# Changing a minibinder against a DUF669 domain-containing protein

The target is a DUF669 domain-containing protein.

Target sequence: MKNIDWNNVKEAEEFERLPAGGYICVITGVEDFPDKEYLKVEFDILEGDYQSYFTRLAASLNFWAGNFIRSYKPKAQPFFKGFLTAVKESNPGFVFNNDENNLLSKTVGLTIGDEEYIGQDGKTKKRYYVEATRSVDAIRKGEFKVPDFKPLKDPGNPMAGFNPLPDDELPF

Starting binder sequence: MTPEERRRDIAHGLLQDARAVAEADGENREEQLRVLEQFEDRFARDGNLSEETIDQLIDYFFN

Folding the sequences together gives this model.
Amino acid sequence: MKNIDWNNVKEAEEFERLPAGGYICVITGVEDFPDKEYLKVEFDILEGDYQSYFTRLAASLNFWAGNFIRSYKPKAQPFFKGFLTAVKESNPGFVFNNDENNLLSKTVGLTIGDEEYIGQDGKTKKRYYVEATRSVDAIRKGEFKVPDFKPLKDPGNPMAGFNPLPDDELPF
Amino acid sequence: MTPEERRRDIAHGLLQDARAVAEADGENREEQLRVLEQFEDRFARDGNLSEETIDQLIDYFFN
């Protein structure tokens, strides 16, 4: 065995978790999926104790976890409009004009929480989810609900209550 | 990022967007949430959704 100075070796640390809460964010990427009519919006935390959190996390995980989806199909349009209103209220002079690139570099408030899922290795893991979009001012004033933690439906038996629905038995 | 990991991210985001739509349905809220729960349970069990299942999710909740 080689002679290693263990006194100078730092133990591996678990990457810090982002607390559930409201955050002032900047939009760092937007991808349009016109065939299925939704946007994928990428963001990072703009200010505060967790500034640049998702950039730092991406270096650790090798993927960008700071994202959410907004459908612009008819039933989802009211929620897409709510997102645009939050951006408009946060960025004086903002005009969307059906050009998703106008969202780049804009600020917005996001409420971010945690949920559990079963990873591909069969282990219980956590991921972030964006619950709501808010104006930056709403975040600064604390005018938001802290998102609930979403545990697995039955943590003692991940398969309990699961009843696979064949595709031909879906109600539509 | 692999194509499978990208699809998983998309499915995750679509499920959250579909929950907002389902919860706002005044007349059919319980039915919408029951159907959504089946998609969510499949996603949680498999760690992903197929392209076909994603298309069914989109058509059911967003059209």

All structures and effects on binding described here are computed predictions, not laboratory measurements.

## Round 1: isoleucine 10 to valine, glutamate 31 to aspartate, glutamate 51 to arginine

These three changes to the binder are predicted to weaken binding greatly. In the starting design, binder Ile10, in the first helix, rests against target Phe33 and Tyr38. Binder Glu51, in the third helix, forms a salt bridge with target Lys36, while binder Glu31 has no lasting contact.

The variant cannot be placed reliably on the target, so its contacts are unknown. Valine may be too short to cover the aromatic rings, and arginine may repel the lysine. The starting design remains the running best.

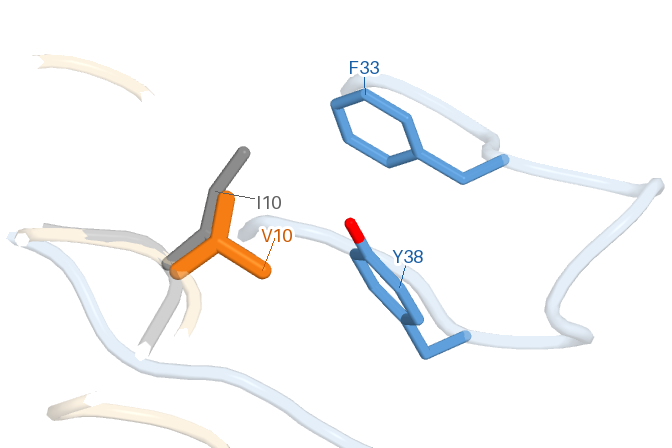
Isoleucine 10 to valine near target Phe33 and Tyr38, with the old side chain gray, the new one orange and target residues blue. In every panel, a dashed line is a polar contact in that particular model; only those that persist from model to model count as bonds in the text.

## Round 2: isoleucine 10 to glutamine, glutamate 52 to glutamine

Predicted binding weakens sharply, and the pair is dropped. Binder Gln10 meets target Lys36 and hydrogen-bonds to Tyr38, but lacks isoleucine's contact with target Phe33. In the third helix, binder Gln52 gains a contact with target Asp168, while binder Gln56 loses target Phe172. A polar amide probably covers an aromatic patch poorly, although either change could contribute.

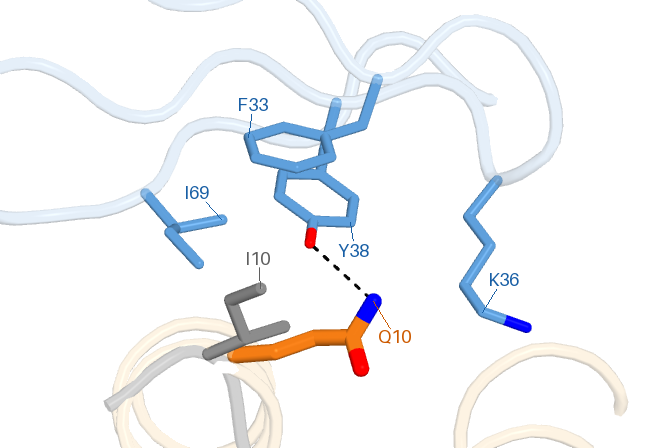
Isoleucine 10 to glutamine, with target Phe33, Lys36, Tyr38 and Ile69.

## Round 3: leucine 14 to phenylalanine, valine 35 to leucine

Together these are predicted to weaken binding greatly, and neither is kept. Binder Phe14 touches target Tyr38 and Ile69 as leucine did, yet binder Ile10 loses target Phe33, and binder Arg6 loses its salt bridge to target Glu31. The larger ring may displace the first helix. In the second helix, binder position 35 trades target Pro171 for faint contact with Leu165 and Phe172.

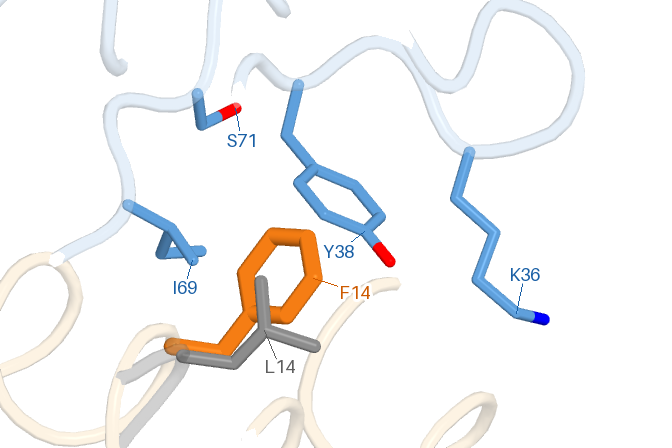
Leucine 14 to phenylalanine, with target Lys36, Tyr38, Ile69 and Ser71.

## Round 4: alanine 44 to tryptophan, glutamate 52 to histidine, glutamine 56 to phenylalanine

This set is predicted to weaken binding and is discarded. Binder Trp44 leans on target Ile118 and Leu152, which alanine only grazed. Binder Phe56 keeps the contact with target Phe172, and binder His52 finds no steady partner. Elsewhere, binder His12 loses target Tyr129 and binder Val35 loses target Pro171, which may outweigh the local gain.

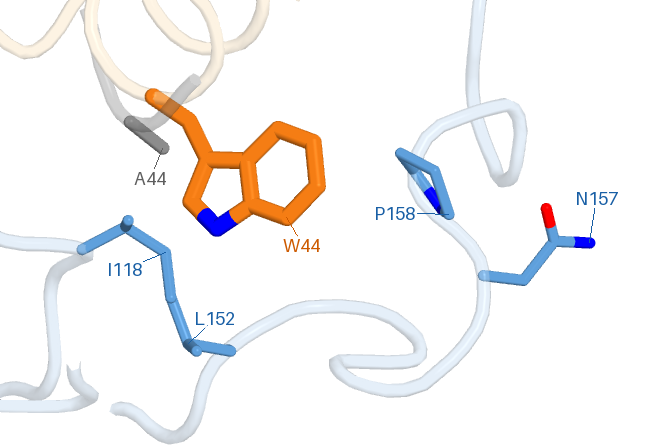
Alanine 44 to tryptophan, with target Ile118, Leu152, Asn157 and Pro158.

## Round 5: phenylalanine 62 to tryptophan

On its own, this change is predicted to weaken binding severely. Binder Phe62, at the end of the third helix, sits among target Ser71, Lys73 and Ala76, and its backbone hydrogen-bonds to that of target Lys75. With tryptophan, no dependable bound arrangement emerges, suggesting that the site cannot accommodate the larger ring system. Phenylalanine stays.

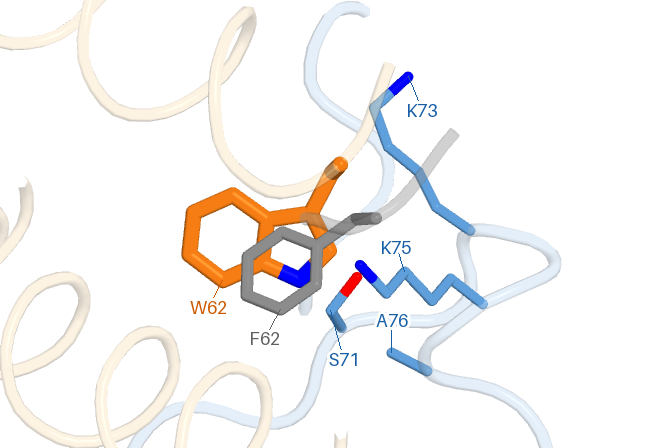
Phenylalanine 62 to tryptophan, with target Ser71, Lys73, Lys75 and Ala76.

## Round 6: alanine 20 to arginine

Arginine here is predicted to strengthen binding, and the variant becomes the running best. Binder Arg20, in the first helix, keeps alanine's contact with target Phe79 and adds hydrogen bonds to the backbone of target Val130 and Glu131. Its long side chain can lie along a ring while its tip reaches backbone carbonyls. That apparently outweighs two costs: it approaches the positive target Arg70, and binder Asp17 loses its salt bridge to that residue.

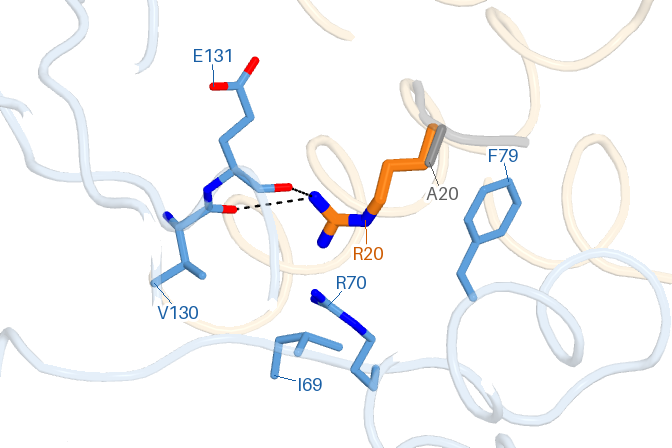
Alanine 20 to arginine, with target Arg70, Phe79, Val130 and Glu131.

## Round 7: arginine 8 to phenylalanine, glutamine 16 to methionine, phenylalanine 62 to arginine

Binding is predicted to weaken greatly, so the running best stands. Binder Phe8 gains contacts with target Tyr117 and Arg127, and binder Met16 stays against target Tyr129. Binder Arg62, however, retains only target Lys73, losing the other packing and the backbone hydrogen bond. Binder Asp17 and Asn63 also lose hydrogen bonds. Position 62 is the likeliest cause, though it is not isolated here.

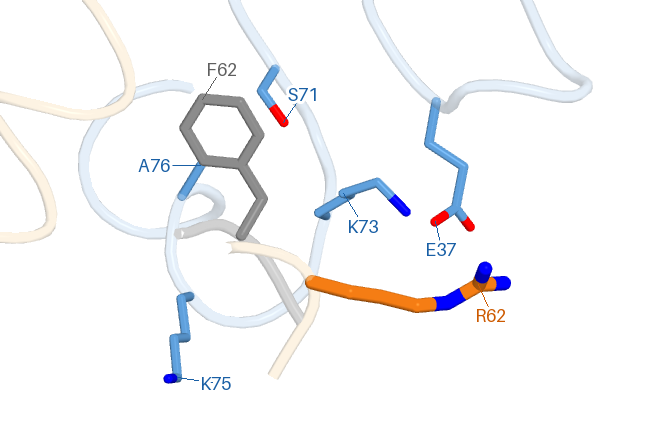
Phenylalanine 62 to arginine, with target Ser71, Lys73, Lys75 and Ala76.

## Round 8: valine 21 to phenylalanine, glutamate 51 to lysine

The pair is predicted to weaken binding drastically and is set aside. Beforehand, binder Val21 nestles against target Lys75, Ala76 and Phe79, and binder Glu51 pairs with target Lys36. The variant has no trustworthy placement. Crowding by the ring and repulsion from the reversed charge are both plausible explanations.

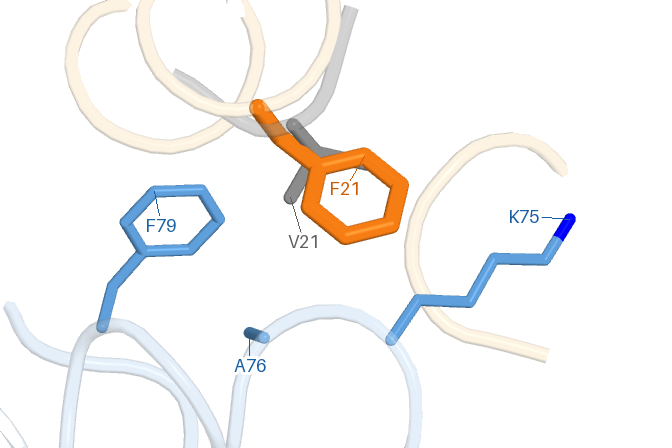
Valine 21 to phenylalanine, overlaid on the earlier design's pose, with target Lys75, Ala76 and Phe79.

## Round 9: aspartate 9 to alanine, arginine 45 to lysine, aspartate 55 to leucine

A large weakening of binding is predicted, and none of these is kept. Binder Ala9 gives up the salt bridge to target Lys40 and only brushes target Asn67 and Ile69. Binder Leu55 touches target Lys36 but cannot pair with its charge as aspartate did. Since binder Lys45 preserves the contact with target Pro164, the missing acids seem the likelier cause.

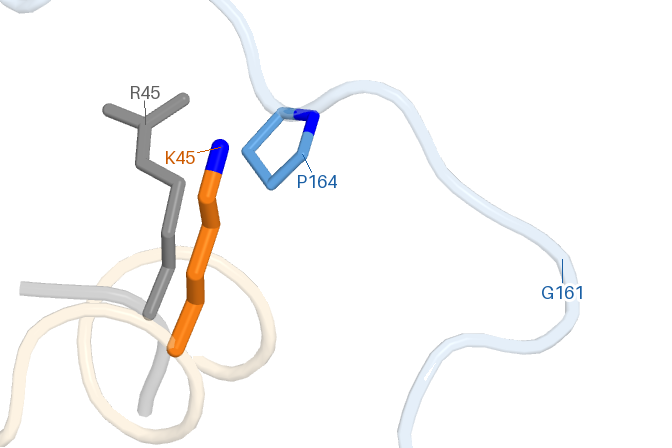
Arginine 45 to lysine, with target Gly161 and Pro164.

## Round 10: arginine 8 to histidine, histidine 12 to tryptophan

These first-helix changes are predicted to strengthen binding, and both join the running best. Binder His8 rests on target Tyr117, whereas arginine only skimmed target Gln120. Binder Trp12 loses histidine's hydrogen bond to target Glu115 but still lies against target Glu115, Arg127 and Tyr129.

Binder Asp9, Ile10 and Ala24 also gain contacts with target Phe63, Ile69 and Phe79, respectively. The broader ring may help seat the helix, but the credit belongs to the pair.

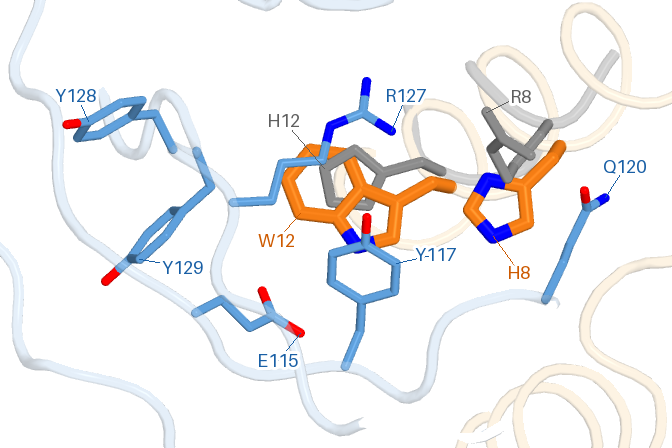
Histidine 12 to tryptophan and arginine 8 to histidine, with target Glu115, Tyr117, Arg127 and Tyr129.

## Round 11: glutamate 37 to tyrosine, phenylalanine 39 to alanine, asparagine 48 to serine

Predicted binding weakens, leaving the running best in place. Binder Tyr37 forfeits a salt bridge to target Lys153, and binder Ala39 scarcely reaches target Phe172, where phenylalanine had rested. Binder Ser48, in a loop, has no steady contact, and binder Arg42 loses its bridge to target Asp167. The second helix may be held more loosely through these combined losses.

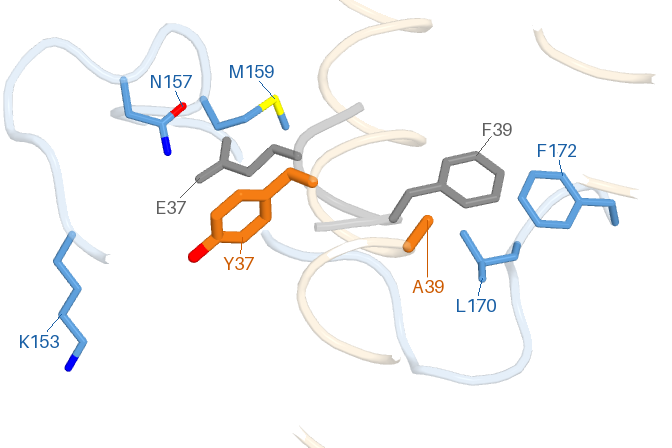
Glutamate 37 to tyrosine and phenylalanine 39 to alanine, with target Lys153, Asn157, Met159, Leu170 and Phe172.

## Round 12: aspartate 41 to asparagine, alanine 44 to valine, arginine 45 to asparagine

The three changes leave predicted binding about the same and are not adopted. Binder Asn41 loses contact with target Pro164, binder position 44 switches from target Phe162 to Ile118, and binder Asn45 keeps target Pro164 without arginine's bridge to Asp167. This stretch of the second helix appears tolerant, perhaps because it largely faces target loops.

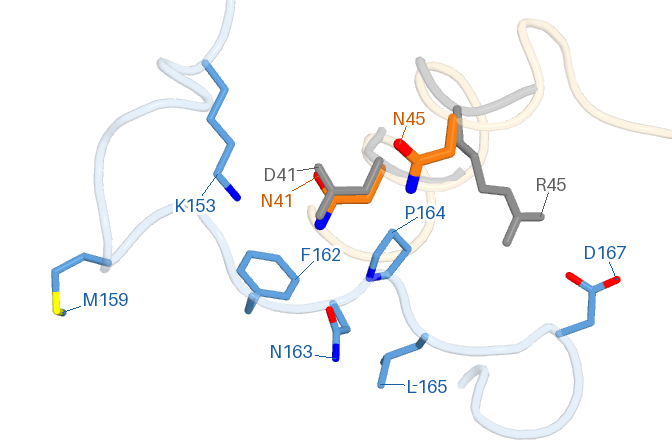
Arginine 45 to asparagine and aspartate 41 to asparagine, with target Phe162, Pro164 and Asp167.

## Round 13: valine 21 to tyrosine

This single change is predicted to weaken binding greatly, so valine stays. Binder Tyr21 still meets target Ala76 and Phe79 but loses Lys75. Binder Phe62 also loses target Ala76, and binder Ile10 loses target Ile69. Together with the phenylalanine variant, this suggests that the space beside the target helix is too small for an aromatic ring.

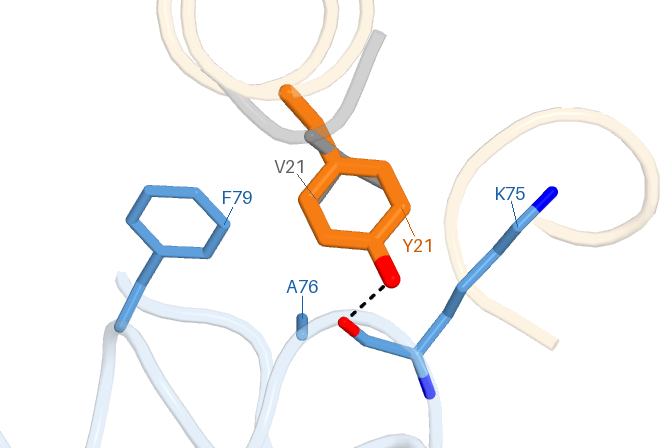
Valine 21 to tyrosine, with target Lys75, Ala76 and Phe79.

## Round 14: glutamine 16 to lysine, aspartate 17 to glutamate, phenylalanine 39 to isoleucine

Binding is predicted to strengthen, and all three enter the running best. Binder Lys16 replaces a hydrogen bond to target Glu115 with a salt bridge. Binder Glu17, one carbon longer than aspartate, restores the bridge to target Arg70 while keeping the hydrogen bond to the backbone of target Ser71. Binder Ile39 stays on target Phe172.

Better charge pairing plausibly explains the gain, despite losses that include binder Glu51's bridge to target Lys36, but no change is isolated.

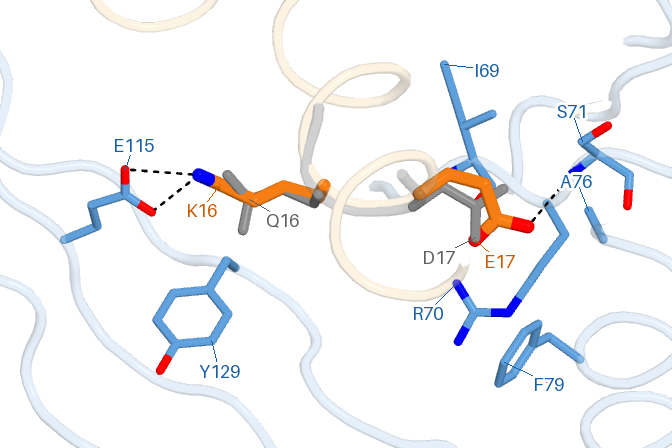
Aspartate 17 to glutamate and glutamine 16 to lysine, with target Arg70, Ser71, Glu115 and Tyr129.

## Round 15: tryptophan 12 to phenylalanine, arginine 20 to glutamine, glutamine 38 to glutamate

Predicted binding hardly moves, and the running best is retained. Binder Phe12 still covers target Arg127 and Tyr129. Binder Gln20 keeps target Phe79, shedding both the hydrogen bond to the backbone of target Glu131 and the like charge near target Arg70, effects that may cancel. Binder Glu38 holds target Leu170 but loses Leu165.

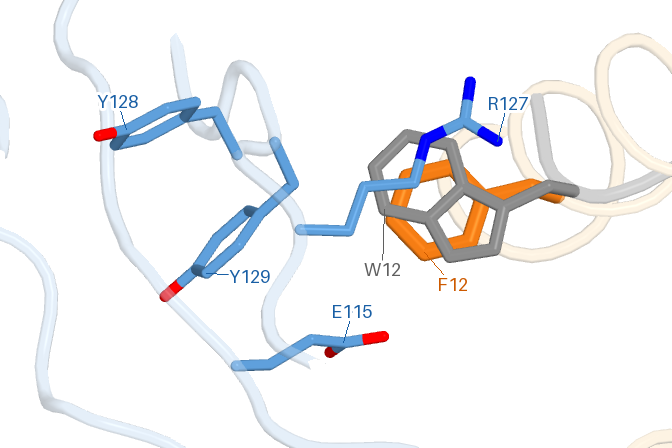
Tryptophan 12 to phenylalanine, with target Glu115, Arg127, Tyr128 and Tyr129.

## Round 16: isoleucine 39 to serine

Serine is predicted to leave binding essentially unchanged and is not carried forward. Binder Ser39 makes only glancing contact with target Phe172, but binder Val35 now meets that ring and may compensate. A large hydrophobic side chain at binder position 39 therefore seems dispensable in this design.

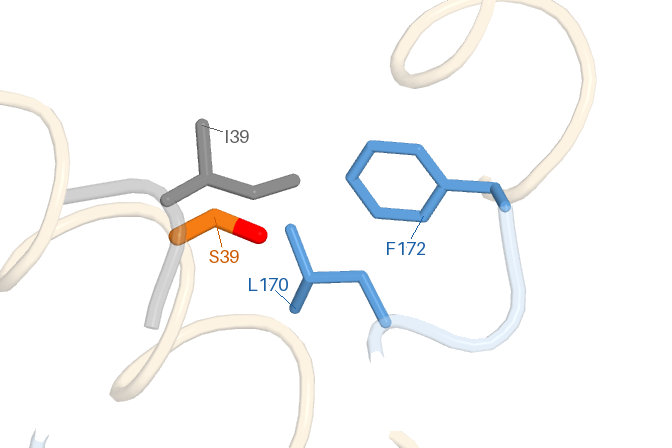
Isoleucine 39 to serine, with target Leu170 and Phe172.

## Round 17: tryptophan 12 to tyrosine, isoleucine 39 to phenylalanine

With this pair, predicted binding holds about level, so the running best stays. Binder Tyr12 keeps target Arg127 and Tyr129, loses Tyr128 and hydrogen-bonds to target Glu115. Binder Phe39 has no lasting contact, and binder Gln38 and Arg42 lose interactions near the target's C-terminus. The result fits a tolerance for different aromatic rings at binder position 12.

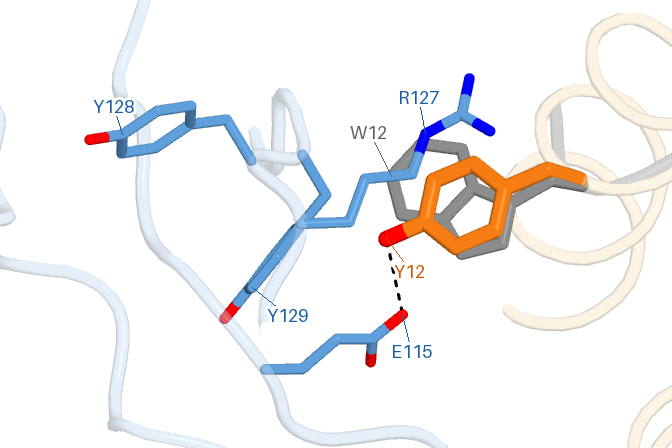
Tryptophan 12 to tyrosine, with target Glu115, Arg127, Tyr128 and Tyr129.

## The final design and what this target wants

The overall best is the round 14 design, predicted to bind far more strongly than the start. It carries arginine 8 to histidine, histidine 12 to tryptophan, glutamine 16 to lysine, aspartate 17 to glutamate, alanine 20 to arginine and phenylalanine 39 to isoleucine. Its interface is modelled with confidence.

Final binder sequence: MTPEERRHDIAWGLLKEARRVAEADGENREEQLRVLEQIEDRFARDGNLSEETIDQLIDYFFN

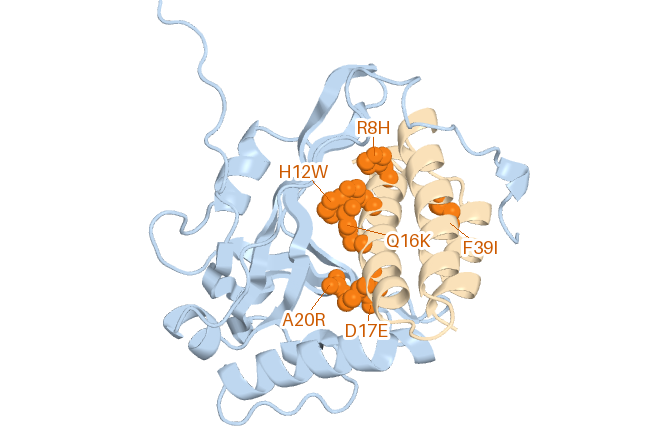
The final complex, with the target pale blue, the binder pale orange and side chains that differ from the start as orange spheres.

The predictions favor a closely fitted first helix. Aliphatic binder Ile10 and Leu14 cover the patch formed by target Phe33, Tyr38 and Ile69, while compact binder Val21 fits against target Lys75, Ala76 and Phe79. At binder position 12, tryptophan, phenylalanine or tyrosine can lie against target Arg127 and Tyr129. At binder position 20, arginine is favored over alanine, and glutamine may also serve. In the third helix, binder Phe62 appears to be an anchor beside target Ser71 and Lys73.

The favored designs also match charges: binder Asp9 with target Lys40, binder Lys16 with target Glu115, binder Glu17 with target Arg70, and binder Asp55 with target Lys36. This evidence comes from combined changes. In the second helix, binder positions 38, 39, 41 and 45 seem more forgiving.

The predictions argue most directly against an aromatic ring at binder position 21 and tryptophan at 62. Less directly, they disfavor a shorter or polar side chain at binder position 10, more bulk at 14, arginine at 62, a positive charge at 51, and removal of the acids at 9 and 55.